# Side-chain replacements in an antibody Fv against an AlpA family transcriptional regulator

This site on an AlpA family transcriptional regulator from Pseudomonadota mixes exposed hydrophobic side chains with an acidic helix and scattered basic residues. A binder must cover the nonpolar surface without leaving buried charges unpaired. All structures and binding effects described here are computed predictions, not experimental measurements.

Target: MREHGESLLPLSAVKSRVGMGKTKIYEQIKVGEFPACIKNGRTSVWLESEIDEWVSQTITRTRGST

Starting Fv: VH: QVQLVQSGAEVKKPGSSVKVSCKASGGTIDDYDVSWVRQAPGQGLEWMGWIIAFEDIANYAQKFQGRVIITADESSNTAYMELNSLKSEDTAVYYCAKPNYDIEGGKVYFPHYALNIWGQGTMVTVSS VL: DIVLTQTPLSLPVSLGDQASISCRSSQSLLDIYGINRLHWYLQKPGQSPKLLIYKASNRASGVPDRFSGSGSGTDFTLKISRVEAEDLGVYFCSQHTPFHPETFGAGTKLELK

A model of the two together, with the target as the first chain:
């Protein structure tokens, strides 16, 4: 049986979850501070697990892990 | 299945540059990031950086920042790694590697986090 | 950067032995989805690395079931239940978390006694 697949997010869903615009997202990818995208047809998409992990780690850094 | 074929071995003098090519066949170079990894003789693996060819975005390991340029040419289905100001410590086998993935029904299937496709390697020897 | 520490660095065996290789991460590789982003590779002499195990415990296509991966968070193990001649070479663990440079362990050389 196949491994369970991971959900993909388009840029619009990514922007909504992370609260950043396209320019900021791509700048963060370039410096290694945001998950890389993959190609789906003619568009860029992101792994949902990586986006949600980024959000979780951003919350942790902002509020501390106390 | 995607295959990665690299350019041939090179002998370089200190202070020069090398540009290694990595051509994809049986798939595209731009569907996921392409990593460059090197291995000095008798040593372990060292990540140098990656490129997302579709977006023309590259990221570099701090050790190589300012000396390495990773590019891609979608029309030739080829990625490149250029290493400048070569030193004898840069003698190594240079690999390109990428994940393979399959998109079906809005989901991505394995293995999407690991480098499962490797080029054959390119020996670069830096000697005076 | 995330440091991966492999032990042992050299593992002499006889054919048919069980082998066990450890990889310890300087920080957790477990994400909020329960995915451990730790992978194992085998590099045979004169060859490119080949993926054996991804996401800590999943065998790559064509990898025999005598290879198994286990562990979570910071401590991971690769086991070979019965070593065969084609298993000899250098084993590397690696991590590829989305916000850190990819890093590799120093390698474990599996070799005949």
């Amino acid at each position: 049986m196949r491994e369970h697949g991971e959900s993909l997010l388009p840029l619009s869903a990514v922007k909504s979850r992370v609260g950043m615009g396209k320019t900021k997202i791509y700048e963060q990818i370039k410096v290694g501070e945001f998950p890389a995208c993959i190609k789906n047809g003619r568009t860029s998409v992101w792994l949902e697990s990586e986006i949600d992990e980024w959000v979780s780690q951003t919350i942790t850094r902002t509020r501390g892990s106390t | 299945q995607v295959q990665l074929v690299q350019s041939g071995a090179e002998v370089k003098k200190p202070g020069s540059s090398v540009k290694v090519s990595c051509k994809a066949s049986g798939g595209t170079i731009d569907d996921y990031d392409v990593s460059w990894v090197r291995q000095a003789p008798g040593q372990g693996l060292e990540w140098m950086g990656w490129i997302i060819a579709f977006e023309d975005i590259a990221n570099y390991a701090q050790k190589f920042q300012g000396r390495v340029i990773i590019t891609a040419d979608e029309s030739s289905n080829t990625a490149y790694m250029e290493l400048n100001s070569l030193k004898s410590e840069d003698t190594a086998v240079y690999y390109c590697a990428k994940p393979n993935y399959d998109i079906e029904g809005g989901k991505v299937y394995f293995p999407h986090y690991a480098l499962n496709i490797w080029g054959q390697g390119t020996m670069v020897t830096v000697s005076s | 950067d995330i440091v991966l520490t492999q032990t042992p660095l050299s593992l002499p065996v006889s054919l048919g032995d069980q082998a066990s290789i450890s990889c310890r991460s300087s920080q957790s590789l477990l994400d909020i989805y329960g995915i451990n982003r730790l992978h194992w590779y085998l590099q045979k002499p004169g060859q490119s690395p080949k993926l054996l195990i991804y996401k800590a415990s999943n065998r790559a296509s064509g990898v025999p079931d005598r290879f198994s991966g286990s562990g979570s968070g910071t401590d991971f193990t690769l086991k070979i239940s019965r070593v065969e001649a084609e298993d000899l070479g250098v084993y590397f663990c690696s991590q590829h978390t989305p916000f850190h440079p990819e890093t590799f362990g120093a390698g474990t050389k599996l070799e005949l006694k």

The prefixes H: and L: mark the binder's heavy and light chains; unprefixed residues belong to the target. Numbering is sequential along each chain. Each mutant is made from and compared with the working design, the best so far.

## Glutamate in place of L:Asp31, methionine in place of L:Ile32

Predicted affinity is far lower. In the starting CDR-L1, both residues lie against Glu53 of the acidic helix, and L:Ile32 also meets Asp52 and Ser56. The mutant has no reliable pose, so a poor fit of the longer side chains is only an inference.

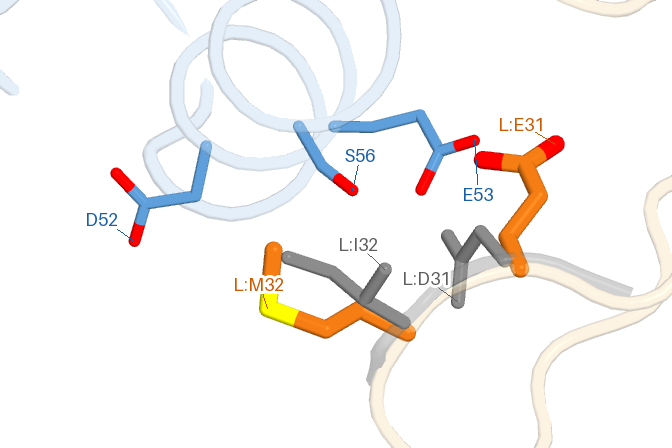
Glutamate and methionine (orange) in place of L:Asp31 and L:Ile32 (gray), overlaid on the earlier pose beside target Asp52, Glu53 and Ser56 (blue). Throughout, dashed lines are the polar contacts of just the one model drawn; the text counts only contacts that most of the models share.

## Serine in place of H:Ile103, aspartate in place of H:Glu104

By the model, this mutant is much less likely to bind, and its placement is uncertain. In CDR-H3, H:Ile103 covers Leu8 and Asn40 while H:Glu104 forms a salt bridge with Arg2. Serine gives up nonpolar surface, and aspartate may lack the necessary reach.

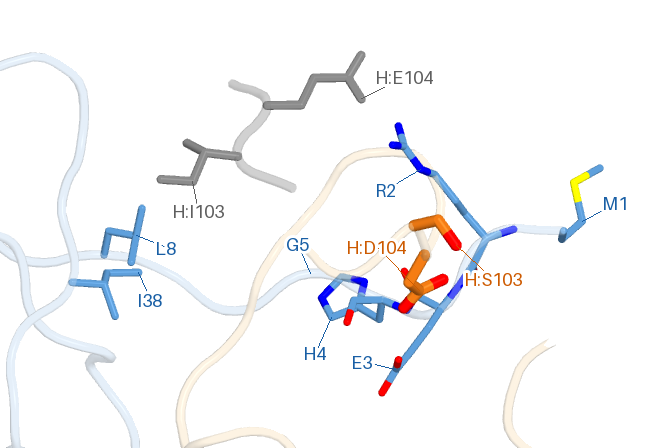
Serine and aspartate in place of H:Ile103 and H:Glu104, overlaid near Arg2 and Leu8.

## Lysine in place of H:Val108, threonine in place of L:Tyr54

Predicted affinity falls sharply, with no clear binding geometry. H:Val108 of CDR-H3 pairs its backbone with Glu6 and rests on Leu8 and Leu47, a hydrophobic setting that probably disfavors a charge. Framework residue L:Tyr54 has no stable target contact.

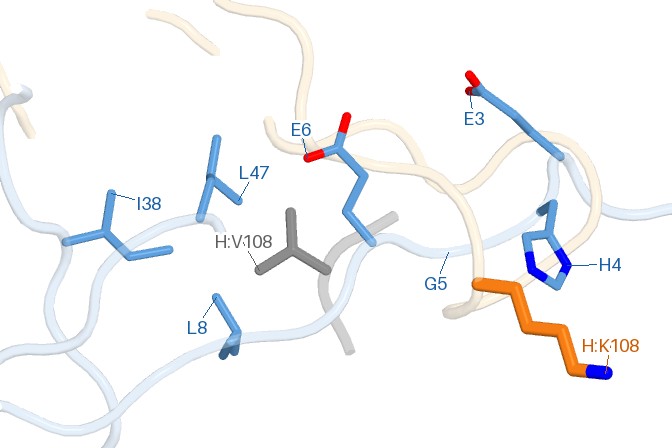
Lysine in place of H:Val108, overlaid near Glu6, Leu8 and Leu47.

## Tryptophan in place of both H:Ile57 and H:Gly106

The model finds binding far less likely and cannot settle on a pose. H:Ile57 of CDR-H2 fits against Tyr26, Ile29 and Lys30, while H:Gly106 of CDR-H3 shares a backbone hydrogen bond with Leu8. A bulky indole could crowd either site.

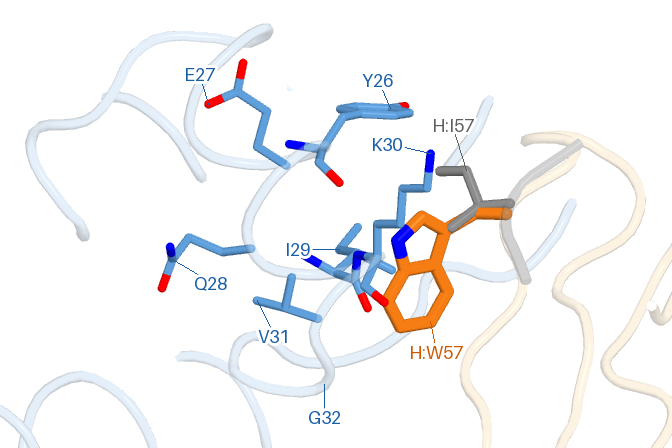
Tryptophan in place of H:Ile57, overlaid near Tyr26, Ile29 and Lys30.

## Leucine in place of H:Phe54, glycine in place of H:Glu104

This pair has much lower predicted affinity, and its contacts are uncertain. The CDR-H2 ring of H:Phe54 spans Lys39, Arg42, Thr43 and Ser44, a surface leucine may cover less well. Glycine removes the carboxylate that pairs with Arg2.

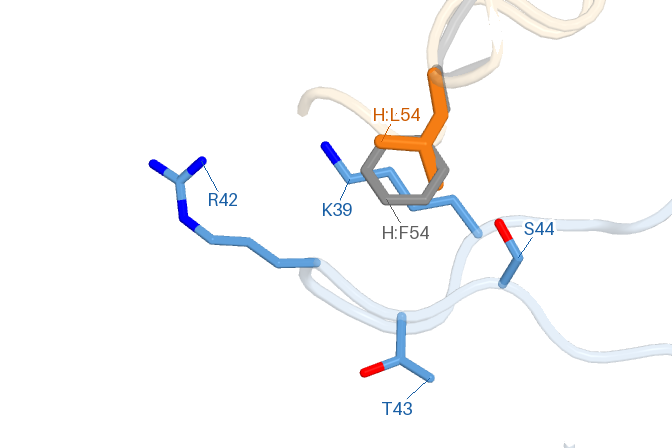
Leucine in place of H:Phe54, with Lys39, Arg42, Thr43 and Ser44.

## Valine in place of L:Ile35, serine in place of L:Arg37

Modelled affinity is far lower, and no dependable complex emerges. In CDR-L1, L:Ile35 only grazes Glu6, whereas L:Arg37 hydrogen-bonds to Ser49 and forms a salt bridge with Glu50. Losing a positive charge beside the acidic helix plausibly contributes.

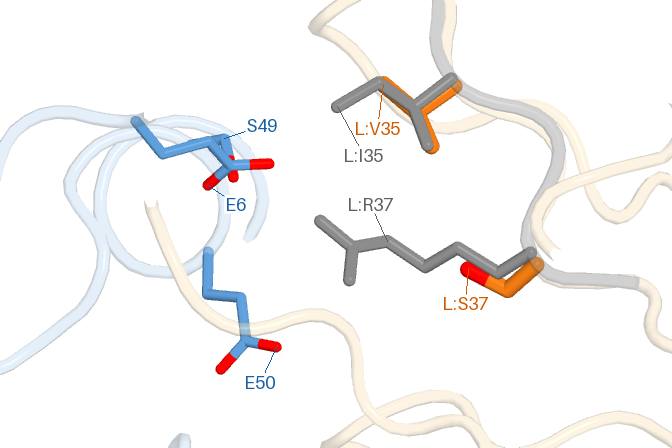
Valine and serine in place of L:Ile35 and L:Arg37, overlaid near Glu6, Ser49 and Glu50.

## Leucine in place of H:Ile57, glutamine in place of H:Asn59

Binding becomes much less likely in the model, which leaves the pose unresolved. Leucine shifts the branch that meets Tyr26, Ile29 and Lys30, and glutamine extends the side chain that hydrogen-bonds to the Lys30 backbone. Either may disturb a close CDR-H2 fit.

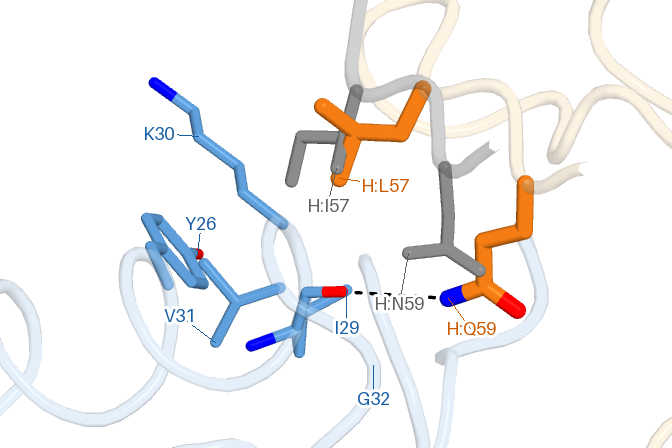
Leucine and glutamine in place of H:Ile57 and H:Asn59, with Tyr26, Ile29 and Lys30.

## Tyrosine in place of H:Phe110, arginine in place of L:Tyr54

Predicted affinity drops steeply, without a trustworthy pose. H:Phe110 of CDR-H3 only brushes Glu3, and L:Tyr54 makes no lasting contact, so the contacts do not explain this result.

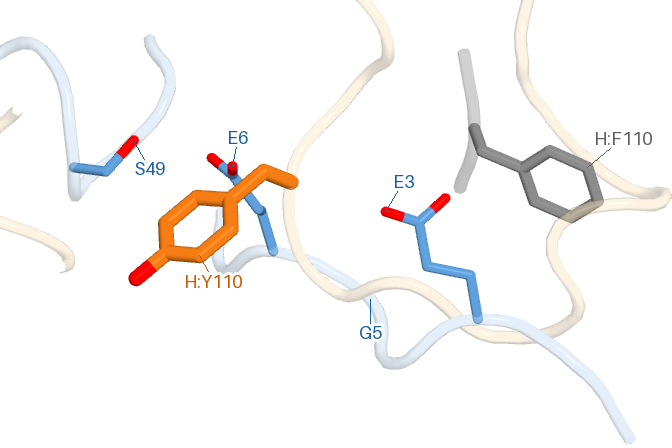
Tyrosine in place of H:Phe110, overlaid near Glu3 and Glu6.

## Threonine in place of H:Val108, leucine in place of L:Phe99

The model rates this mutant far less likely to bind and cannot place it securely. Threonine brings a hydroxyl to the position facing Leu8 and Leu47. L:Phe99 of CDR-L3 touches Glu33, Phe34, Pro35, Glu53, Trp54 and Gln57, a pocket leucine may underfill.

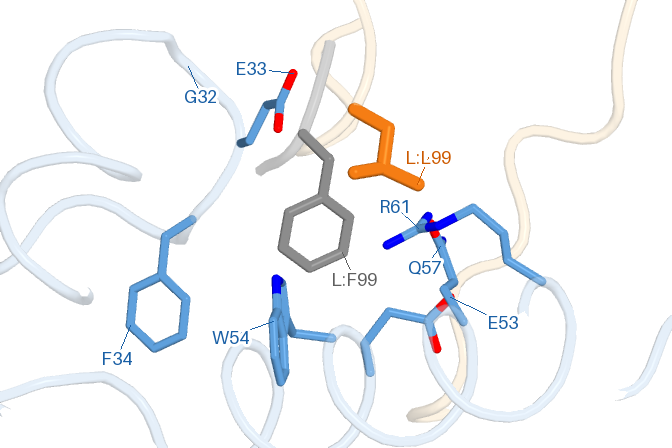
Leucine in place of L:Phe99, overlaid near Glu33, Phe34 and Trp54.

## Serine in place of H:Asp30, leucine in place of L:Pro98

Predicted affinity is higher, and both replacements enter the working design. In CDR-L3, leucine keeps proline's contacts with Pro35 and Glu50 and adds Glu53, while neighboring L:Phe99 loses Phe34, Pro35 and Glu53. In CDR-H1, serine gives up a salt bridge and scarcely reaches Lys39. Elsewhere, H:His112 gains packing against Leu47, and L:Arg37 against Glu50. The new packing may outweigh the losses, but neither replacement is tested alone.

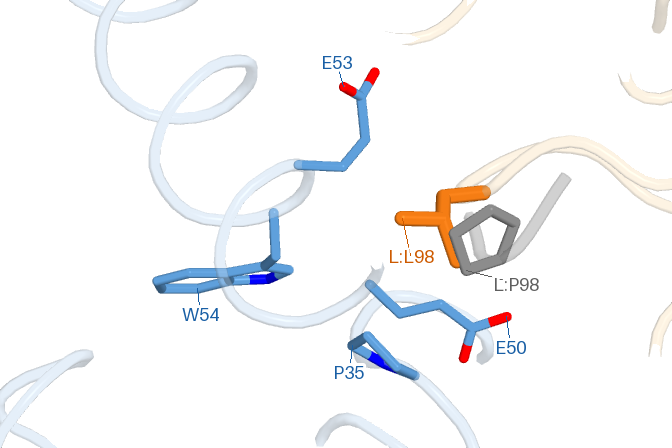
Leucine in place of L:Pro98, with Pro35, Glu50, Glu53 and Trp54.

## Valine in place of H:Ile57, alanine in place of L:Tyr33

Computed affinity is much lower, and the binding mode is unclear. Valine trims the side chain facing Tyr26, Ile29 and Lys30. Alanine removes a CDR-L1 phenol that lies on Ser49 and Asp52 and hydrogen-bonds to the latter. Both losses may matter.

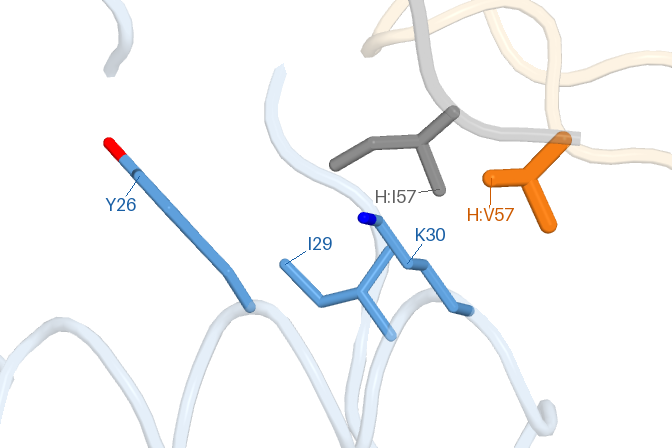
Valine in place of H:Ile57, with Tyr26, Ile29 and Lys30.

## Asparagine in place of H:Tyr32, leucine in place of H:Tyr101

This mutant is more likely to bind, by the model, and becomes the working design. Both tyrosines, from CDR-H1 and CDR-H3, press on Ile38. Leucine keeps that contact, while asparagine nearly withdraws. H:His112 now reaches Ile38, and L:Phe99 regains Phe34 and Pro35. Less bulk around Ile38 may let the loops settle better, though the credit belongs to the pair.

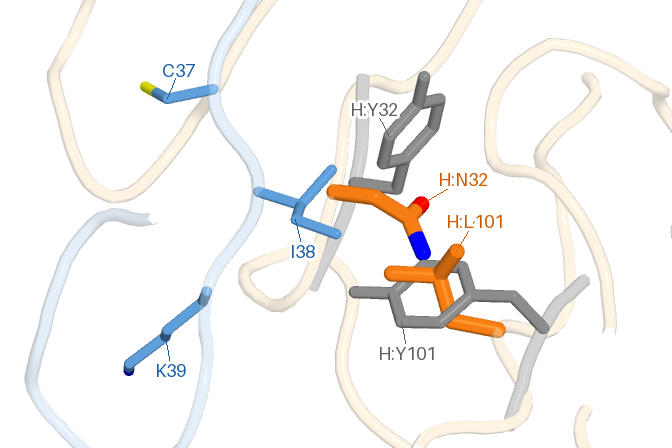
Asparagine and leucine in place of H:Tyr32 and H:Tyr101, with Cys37, Ile38 and Lys39.

## Alanine in place of H:Tyr113, asparagine in place of L:Tyr33

Predicted affinity is lower. In CDR-H3, alanine loses tyrosine's hydrogen bond to Glu6 and its contact with Leu47. Asparagine bonds to the Ser49 backbone but releases Asp52, and L:Asp31 now approaches the like-charged Glu53. New contacts elsewhere, with Leu8 and Trp54, apparently do not compensate.

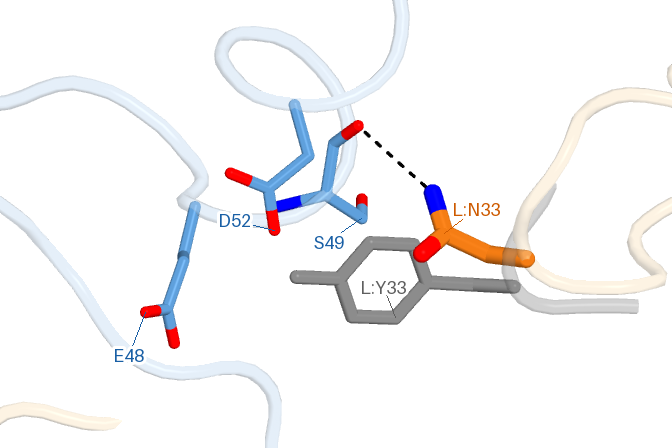
Asparagine in place of L:Tyr33, with Glu48, Ser49 and Asp52.

## Tyrosine in place of H:Asn32, serine in place of L:Ile32

The model makes binding less likely. The restored tyrosine covers Cys37 and Ile38, while H:His112 leaves Ile38. Serine adds a hydrogen bond to Glu53 but forfeits isoleucine's packing along Asp52, Glu53 and Ser56. Lost packing may outweigh the polar gains, which include a salt bridge from H:Glu74 to Lys39.

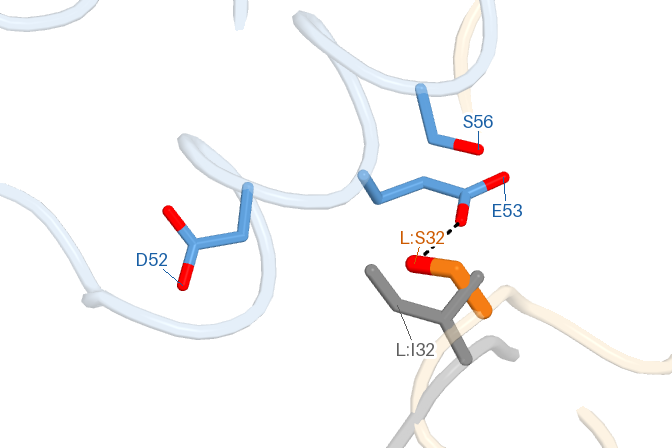
Serine in place of L:Ile32, with Asp52, Glu53 and Ser56.

## Phenylalanine in place of L:Tyr33, tryptophan in place of L:Phe99

Predicted affinity is far lower. Phenylalanine still lies on Ser49 and Asp52 but lacks the hydroxyl that bonds to Asp52. Tryptophan retains only Gln57, suggesting that it fits the pocket poorly. H:His112 also loses Ile38 and Glu50.

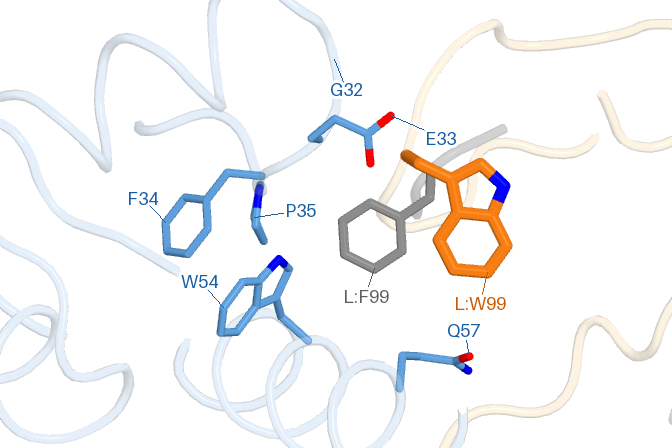
Tryptophan in place of L:Phe99, with Phe34, Pro35, Trp54 and Gln57.

## Valine in place of H:Phe54, arginine in place of L:Phe99

Together these lower the predicted affinity. Valine keeps Lys39 but loses Cys37, Ile38 and Ser44. Arginine forms a salt bridge with Glu33 and hydrogen bonds to Gln57 and Thr58, yet leaves Phe34 and Pro35 and sits near the positive Arg61. These polar contacts seem a poor exchange for two aromatic rings.

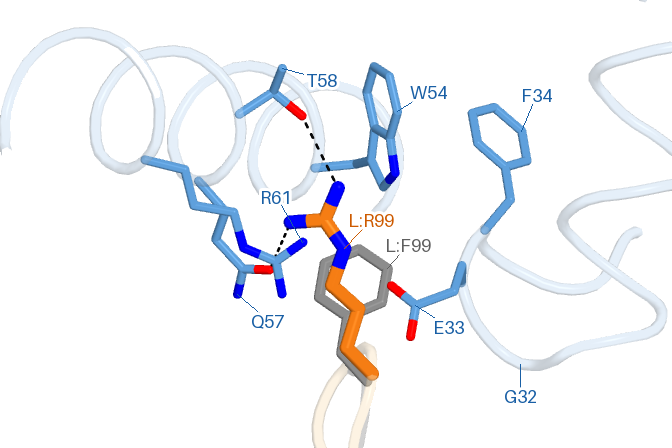
Arginine in place of L:Phe99, with Glu33, Gln57, Thr58 and Arg61.

## Threonine in place of H:Asp102, arginine in place of L:Tyr33

By the model, binding is less likely. In CDR-H3, threonine replaces a salt bridge to Arg2 with a hydrogen bond and packing. Arginine pairs with Glu6 and abandons Asp52, while H:His112 loses Ile38 and Glu50. These losses may dominate, even though H:Glu74 gains a salt bridge with Lys39.

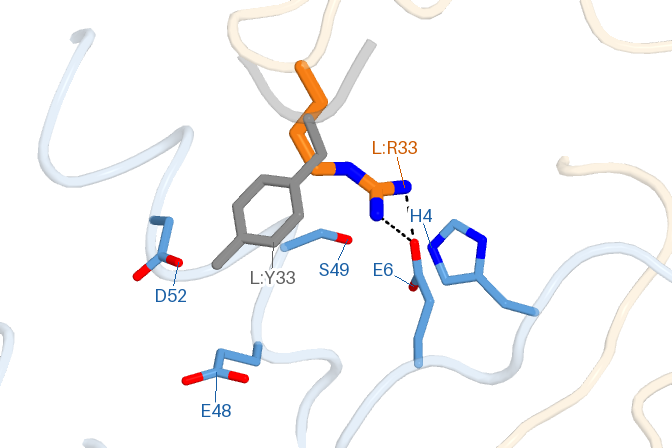
Arginine in place of L:Tyr33, with Glu6, Ser49 and Asp52.

## The resulting design and the target's preferences

The best design carries serine in place of H:Asp30, asparagine in place of H:Tyr32, and leucine in place of both H:Tyr101 and L:Pro98. Its predicted affinity is far higher than that of the starting Fv, and its interface is modelled with moderate confidence.

Final Fv: VH: QVQLVQSGAEVKKPGSSVKVSCKASGGTISDNDVSWVRQAPGQGLEWMGWIIAFEDIANYAQKFQGRVIITADESSNTAYMELNSLKSEDTAVYYCAKPNLDIEGGKVYFPHYALNIWGQGTMVTVSS VL: DIVLTQTPLSLPVSLGDQASISCRSSQSLLDIYGINRLHWYLQKPGQSPKLLIYKASNRASGVPDRFSGSGSGTDFTLKISRVEAEDLGVYFCSQHTLFHPETFGAGTKLELK

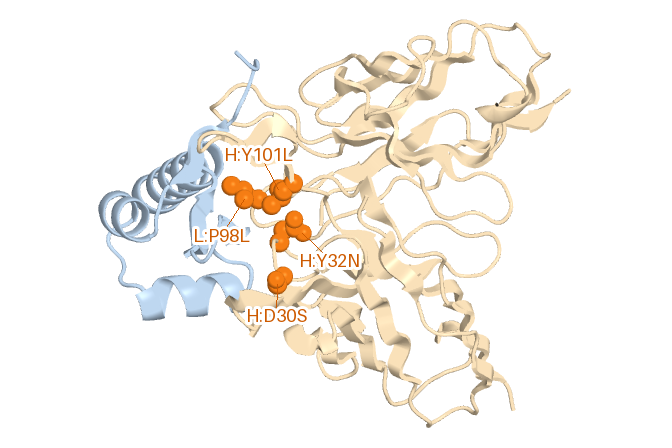
The final complex, with the target pale blue, the binder pale orange and the replaced side chains as orange spheres.

Because every mutant pairs two replacements, preferences at single positions are inferred. The predictions favor closely fitted hydrophobic side chains: H:Ile57 against Tyr26 and Ile29, H:Val108 on Leu8 and Leu47, and L:Ile32 and L:Leu98 along the acidic helix. Around Ile38, they favor H:Leu101 and a small H:Asn32, with H:His112 packed alongside. Aromatic rings are preferred at H:Phe54, H:Tyr113 and L:Phe99, and at L:Tyr33, whose hydroxyl meets Asp52.

The favored charges are complementary, with H:Asp102 and H:Glu104 at Arg2 and L:Arg37 at Glu50, although the salt bridge to Lys39 can be given up. The predictions argue against putting polar groups on the hydrophobic patches, trading broad packing for extra hydrogen bonds, and resizing side chains that already fit, even conservatively.